The starting design was a 63-residue minibinder against the CbiE subunit of precorrin-6y C5,15-methyltransferase (decarboxylating) from an uncultured Porphyromonas species.

Target sequence: MPIRLLTLQALELPKRSVMWDVGFCTGSISIEAKLCFPNLDIVSFEIRQECERLMDINSHRFGAPGIETVMGDFTEIDISSFPAPDAVFIGGHGGKLREIIGKLVGVMRPGGTIVFNSVSDESRAMFEDAAREFSLNLHMERRIALDDYNPITIMKGDL

Starting binder: MTRLQIELIFDLYVLDPVGADIEEIANVLVDQYISDFGSEEEAEEVKSIFLELLQAEKDRLLQ

A model of the two together, with the target as the first chain:
Amino acid sequence: MPIRLLTLQALELPKRSVMWDVGFCTGSISIEAKLCFPNLDIVSFEIRQECERLMDINSHRFGAPGIETVMGDFTEIDISSFPAPDAVFIGGHGGKLREIIGKLVGVMRPGGTIVFNSVSDESRAMFEDAAREFSLNLHMERRIALDDYNPITIMKGDL
Amino acid sequence: MTRLQIELIFDLYVLDPVGADIEEIANVLVDQYISDFGSEEEAEEVKSIFLELLQAEKDRLLQ
Repeated sequence: MPIRLLTLQALELPKRSVMWDVGFCTGSISIEAKLCFPNLDIVSFEIRQECERLMDINSHRFGAPGIETVMGDFTEIDISSFPAPDAVFIGGHGGKLREIIGKLVGVMRPGGTIVFNSVSDESRAMFEDAAREFSLNLHMERRIALDDYNPITIMKGDL
Repeated sequence: MTRLQIELIFDLYVLDPVGADIEEIANVLVDQYISDFGSEEEAEEVKSIFLELLQAEKDRLLQ
């Protein structure tokens, strides 16, 4: 299914130098980005320890070396030592979407983008509120209706 | 719970599962489902569907 491809497209990777993946889960976004753009620097964050093993296995299986994996709560990690991103995907936020976006805006390169896949009206409103608070230019890239009125929306906030 | 929601997570997060522990993957995908859609009551049913999808994909790729 093309949701992963549409998400990667929204990041505009051909013009990016550094991508961060916040809540990388299985590593799918990071790995596919690295396979398509081997010179892209990728830093991938995840709080769930079992995901570290999945990222390691998958990056080796698919030949995507060089993704920097950072385990821990993104809101508590010292992010000042990593290369500043010009593209960020948020896959998981643990209810802390505003705090994550505020932290990202503090370090991202000018002209960068944040992409978020909203699966509910609540998370869409959270992203909209954060974009307003931090003065991001909000775009709704795709809206895909799911059964039971829970649409997925690929949302984008430009710095 | 809908099958479409499960297939969405599967599409976003599943790379080729050959050579991987599908039980481990399914557990992570269930955690992602609960985080995204908010229902722990469905966890066992959702896990069973992820395992079915993972096994079917593994079988297809091994043909």

The binder sat against the target with two helices and the loop between them. Its first helix lay along the target's Ile3, Leu146 and Ile152, its loop reached Phe62 and Arg61, and its second helix ran past Leu54 and Arg48 toward Val119. All structures and binding outcomes here were computed, not measured. Each variant was compared with the baseline, the best design up to that point.

The first variant combined D11K and L12W in the first helix. Binder Asp11 had hydrogen-bonded to the backbone of target Met1 and Ile3, while Leu12 lay against target Arg4 and Ile29. With both mutations, engagement was predicted to be impaired. Lys11 lost those hydrogen bonds, and Trp12 left Ile29 for Ile3, Asn117 and Ile152. Either change could have been responsible.

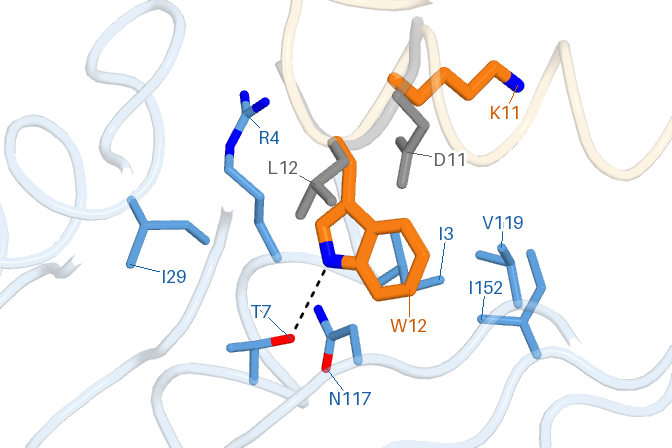
D11K and L12W near target Ile3, Arg4 and Ile29, with old side chains gray, new ones orange and target residues blue. Here and below, any dashes link polar atoms that lie close in one sampled model; the text counts only contacts that most of the models share.

Next came L4F with I25A. Binder Leu4, in the first helix, had rested on target Leu146, and Ile25, in the second, only grazed target Leu54. For this pair, predicted binding was lower. No reliable pose emerged, so there were no contacts to show which mutation mattered.

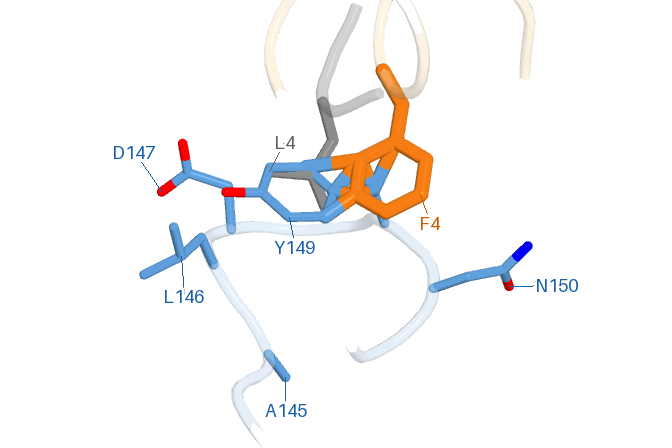
L4F beside target Leu146, Asp147 and Asn150.

V28I lengthened a second-helix residue that lay against target Glu50, Cys51 and Leu54. Modelled binding under V28I was essentially preserved, and the baseline stayed. Isoleucine met the same three residues, suggesting that the extra carbon fitted but added little.

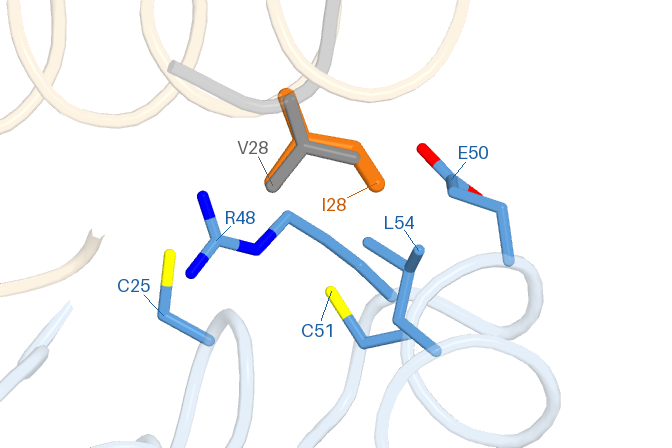
V28I beside target Glu50, Cys51 and Leu54.

L15M changed the loop residue nestled among target Ser28, Ile31, Asn58 and Phe62. With methionine there, predicted engagement was enhanced, and this became the baseline. Met15 kept three of those partners and gained none, so the contacts alone did not explain the result. Its flexible, unbranched chain may simply have fitted better.

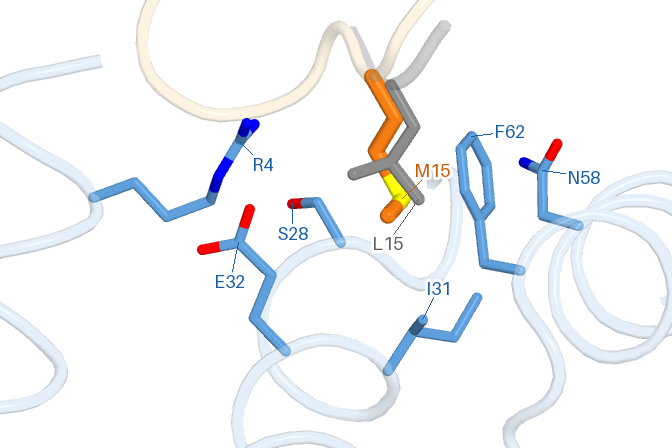
L15M among target Ser28, Ile31, Asn58 and Phe62.

L12Y put an aromatic ring where the binder's leucine had touched target Arg4 and Ile29. For L12Y, computed binding was lower. Tyr12 reached target Ile3 and hydrogen-bonded to Asn117, but gave up the leucine's packing, and binder Asp11 lost its bond to the Ile3 backbone. Like tryptophan, tyrosine seemed too bulky to sit where leucine had.

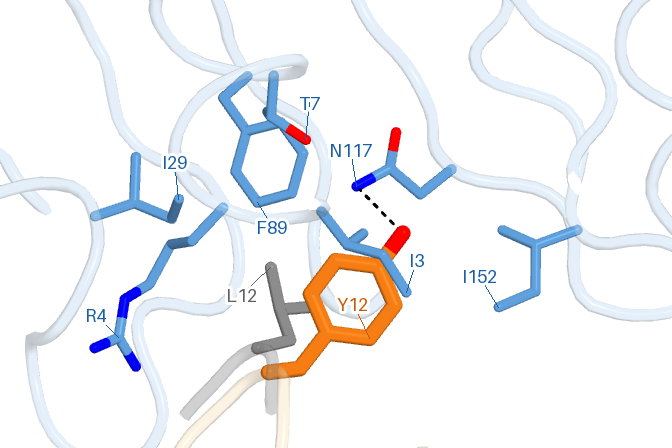
L12Y near target Ile3, Arg4, Ile29 and Asn117.

L8N made a first-helix position polar where leucine had contacted target Ile3 and Ile152. Predicted binding under L8N was about the same, leaving the baseline unchanged. Asn8 touched both isoleucines too, so this contact apparently did not require a hydrophobic side chain.

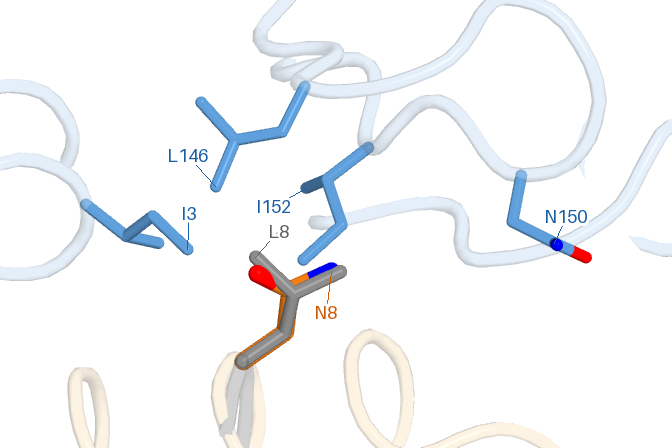
L8N beside target Ile3 and Ile152.

L12R and M15R were then made together, replacing the binder's leucine against target Arg4 and Ile29 and its methionine against Ser28, Ile31 and Phe62. With both arginines, engagement was expected to be severely impaired. The binder could not be placed with confidence. Two long, charged side chains probably suited these largely hydrophobic sites poorly, though their effects could not be separated.

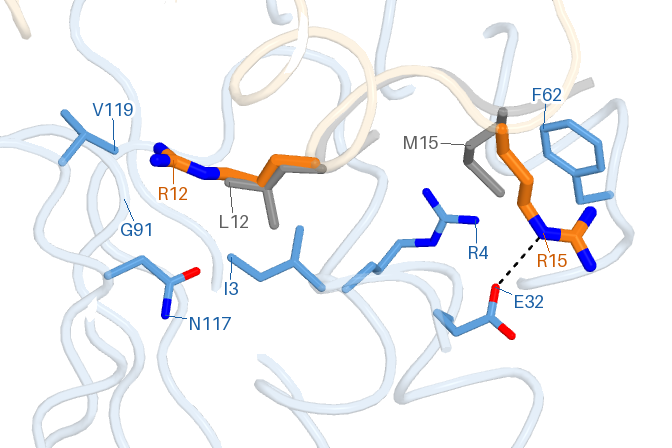
L12R and M15R near target Ile3, Arg4, Glu32 and Phe62.

L29D altered a second-helix leucine that only brushed target Thr26. For L29D, predicted binding was far lower, with no dependable pose. So light a contact hardly explained the loss. Leu29 may have supported the binder's own fold, where a buried charge would be costly.

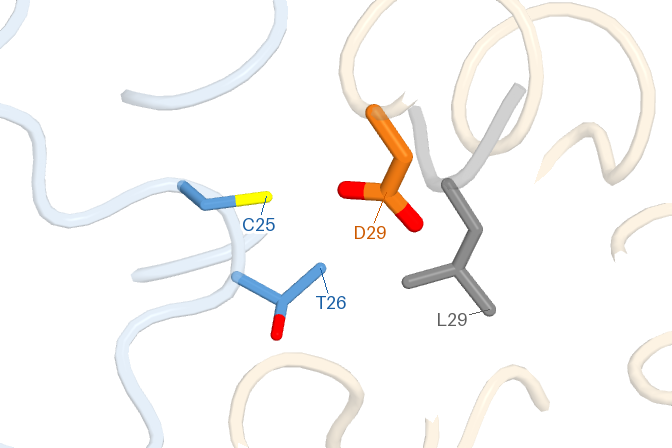
L29D near target Cys25 and Thr26.

M15T shortened the loop residue lying against target Ser28, Ile31 and Phe62. Modelled binding under M15T was impaired. Thr15 retained only Phe62, and was probably too short to fill the site.

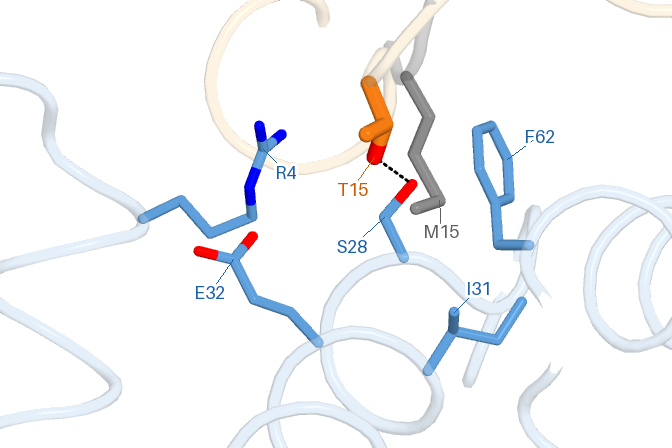
M15T near target Ser28, Ile31 and Phe62.

P17F replaced a loop proline that made only glancing contact with target Arg61. With phenylalanine there, predicted engagement fell sharply, and the pose became uncertain. Proline restricts the backbone, so it may have held the loop in shape for its neighbours to reach the target.

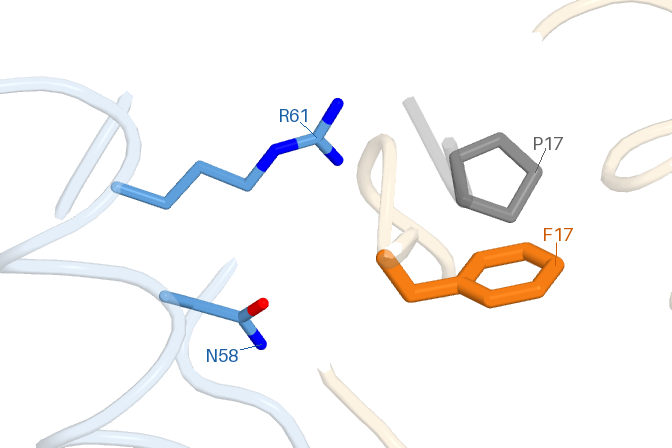
P17F near target Asn58 and Arg61.

The next variant paired L4N with A20F. Binder Leu4 had lain on target Leu146, and Ala20, in the loop, scarcely reached target Arg61. For this pair, predicted binding was higher, and both mutations were carried forward. Asn4 hydrogen-bonded to the backbone of target Tyr149 and Asn150 and touched Ile152, while Phe20 spread across target Leu54, Ile57 and Arg61. Both new polar bonds and added hydrophobic packing were plausible contributors, but neither mutation was tested alone.

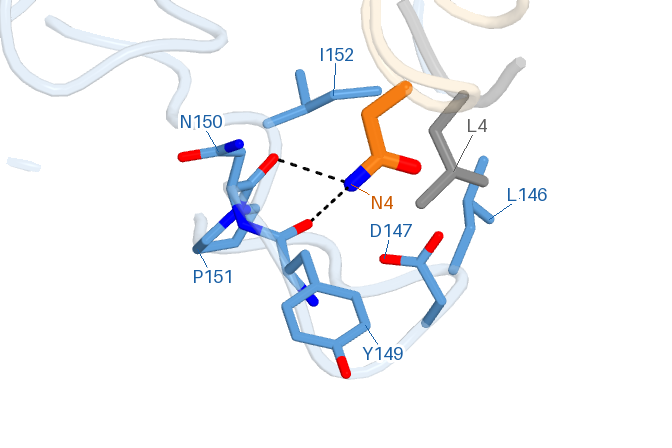
L4N near target Leu146, Tyr149, Asn150 and Ile152, with the old binder laid onto the new pose.

N4F then replaced the asparagine that bonded to the backbone of target Tyr149 and Asn150. Computed binding under N4F was greatly impaired. Phe4 touched only target Leu146, and binder Gln5, Glu7 and Leu8 each lost a contact. The ring could not make those hydrogen bonds and may also have displaced this end of the helix.

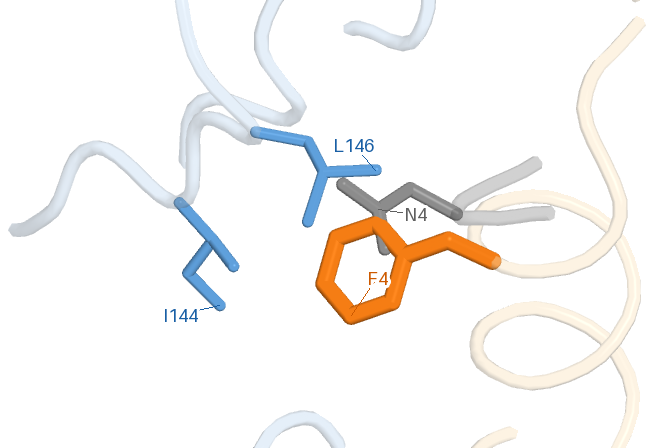
N4F near target Ile144 and Leu146, with the old binder laid onto the new pose.

N4Q kept the amide that had reached the same target backbone but set it one carbon farther out. With glutamine, engagement was predicted to weaken. Gln4 lay on target Leu146 without the hydrogen bonds, suggesting that the amide had to be at the right distance.

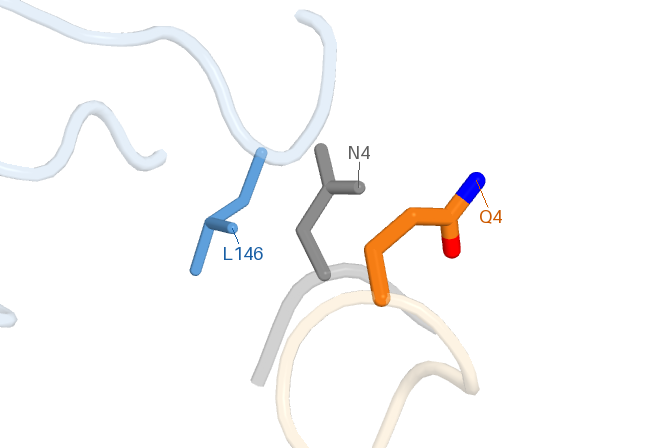
N4Q beside target Leu146, with the old binder laid onto the new pose.

S35D changed a second-helix serine that just skimmed target Gly94 and Gly95. For S35D, predicted binding was higher, making this the baseline. Asp35 hydrogen-bonded to the Gly95 backbone, a sensible match because glycine-rich loops often expose NH groups to a carboxylate. The first helix also traded contacts, with binder Asn4 bonding to target Asp147 and releasing the Asn150 backbone, so the gain may not have been purely local.

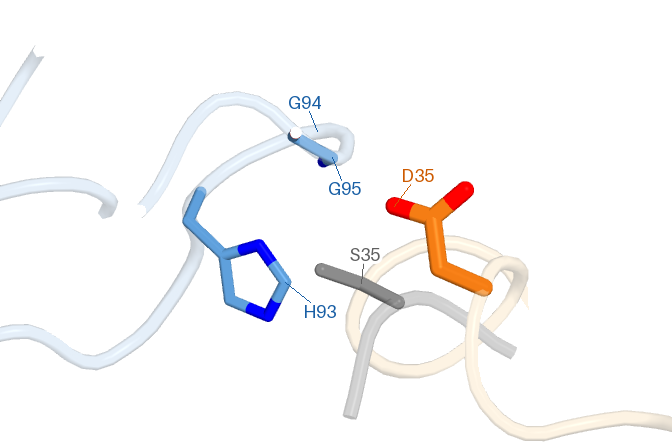
S35D beside target His93, Gly94 and Gly95, with the old binder laid onto the new pose.

M15V put valine where the binder's methionine now contacted target Ser28, Ile31, Asn58 and Phe62. Modelled binding under M15V was impaired. Val15 kept only Ser28 and Phe62, and binder Val14 lost its backbone bond to target Arg4. Taken with threonine, this suggested that hydrophobicity was not enough without length.

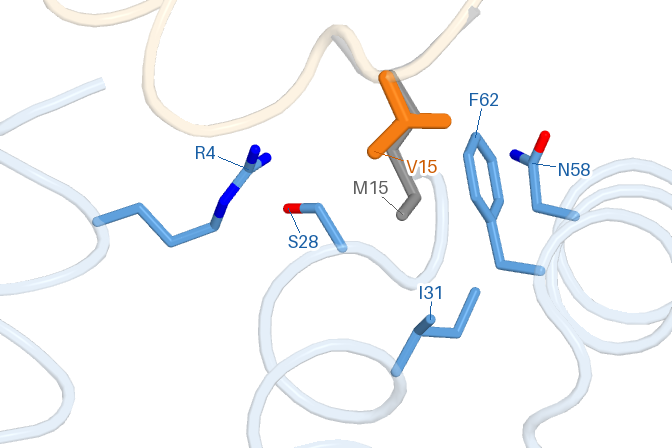
M15V among target Ser28, Ile31, Asn58 and Phe62.

L8Q replaced a leucine that by now lay against target Ile144, Leu146 and Ile152. With glutamine, engagement was expected to be largely preserved, and the baseline stood. Gln8 touched target Ile3 and Ile152, as asparagine had, again pointing to a tolerant position.

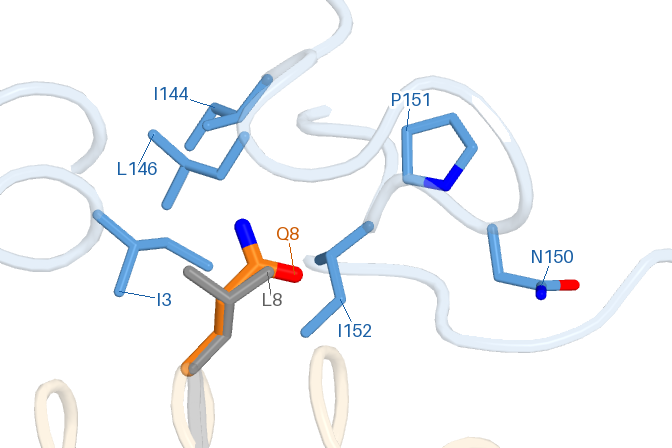
L8Q near target Ile3, Ile144, Leu146 and Ile152.

D31R reversed the charge of a second-helix aspartate that formed a salt bridge with target Arg48. For D31R, predicted binding was lower. Arg31 still touched Arg48, but an attractive pair had become two neighbouring positive charges, the likely cause of the decline.

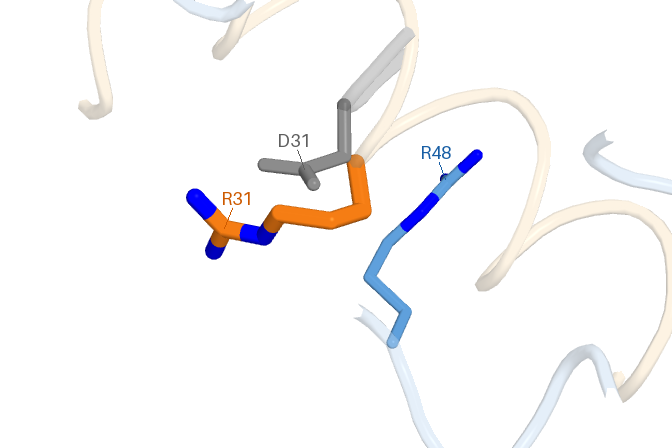
D31R beside target Arg48.

The best design overall carried L4N, L15M, A20F and S35D. It was predicted to bind far better than the starting design, with a confidently modelled interface.

Final binder: MTRNQIELIFDLYVMDPVGFDIEEIANVLVDQYIDDFGSEEEAEEVKSIFLELLQAEKDRLLQ

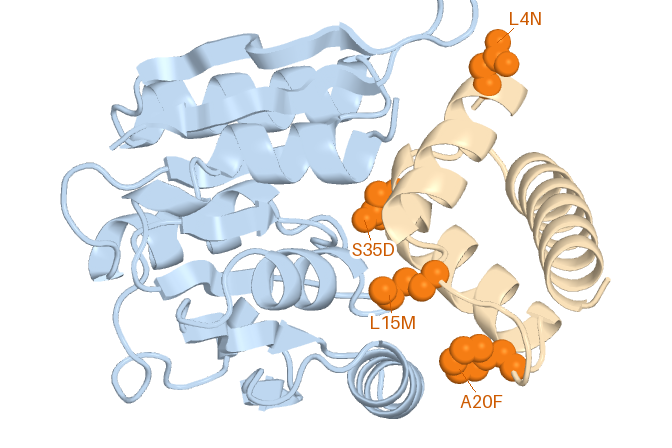
The final complex, with the target pale blue, the binder pale orange and the side chains that differ from the start as orange spheres.

For this target, the predictions favored a hydrophobic centre with well-placed polar groups on either side. At the centre, binder position 12 did best as leucine against target Arg4 and Ile29, and position 15 as a long, flexible methionine against Ile31 and Phe62. Phe20 covered target Leu54 and Ile57, although its own contribution was never isolated. On the flanks, the models preferred a short amide at binder position 4 near the target's Asp147 to Asn150 loop, aspartate at 35 for the Gly95 backbone, and aspartate at 31 opposite Arg48. Position 8 accepted either amide, and position 28 accepted valine or isoleucine.

The predictions argued against aromatics at binder positions 4 and 12, glutamine at 4, short side chains at 15, arginines at 12 and 15 together, and a positive charge at 31. They also favored keeping Pro17 and Leu29, which hardly touched the target yet were very costly to replace with phenylalanine and aspartate, respectively.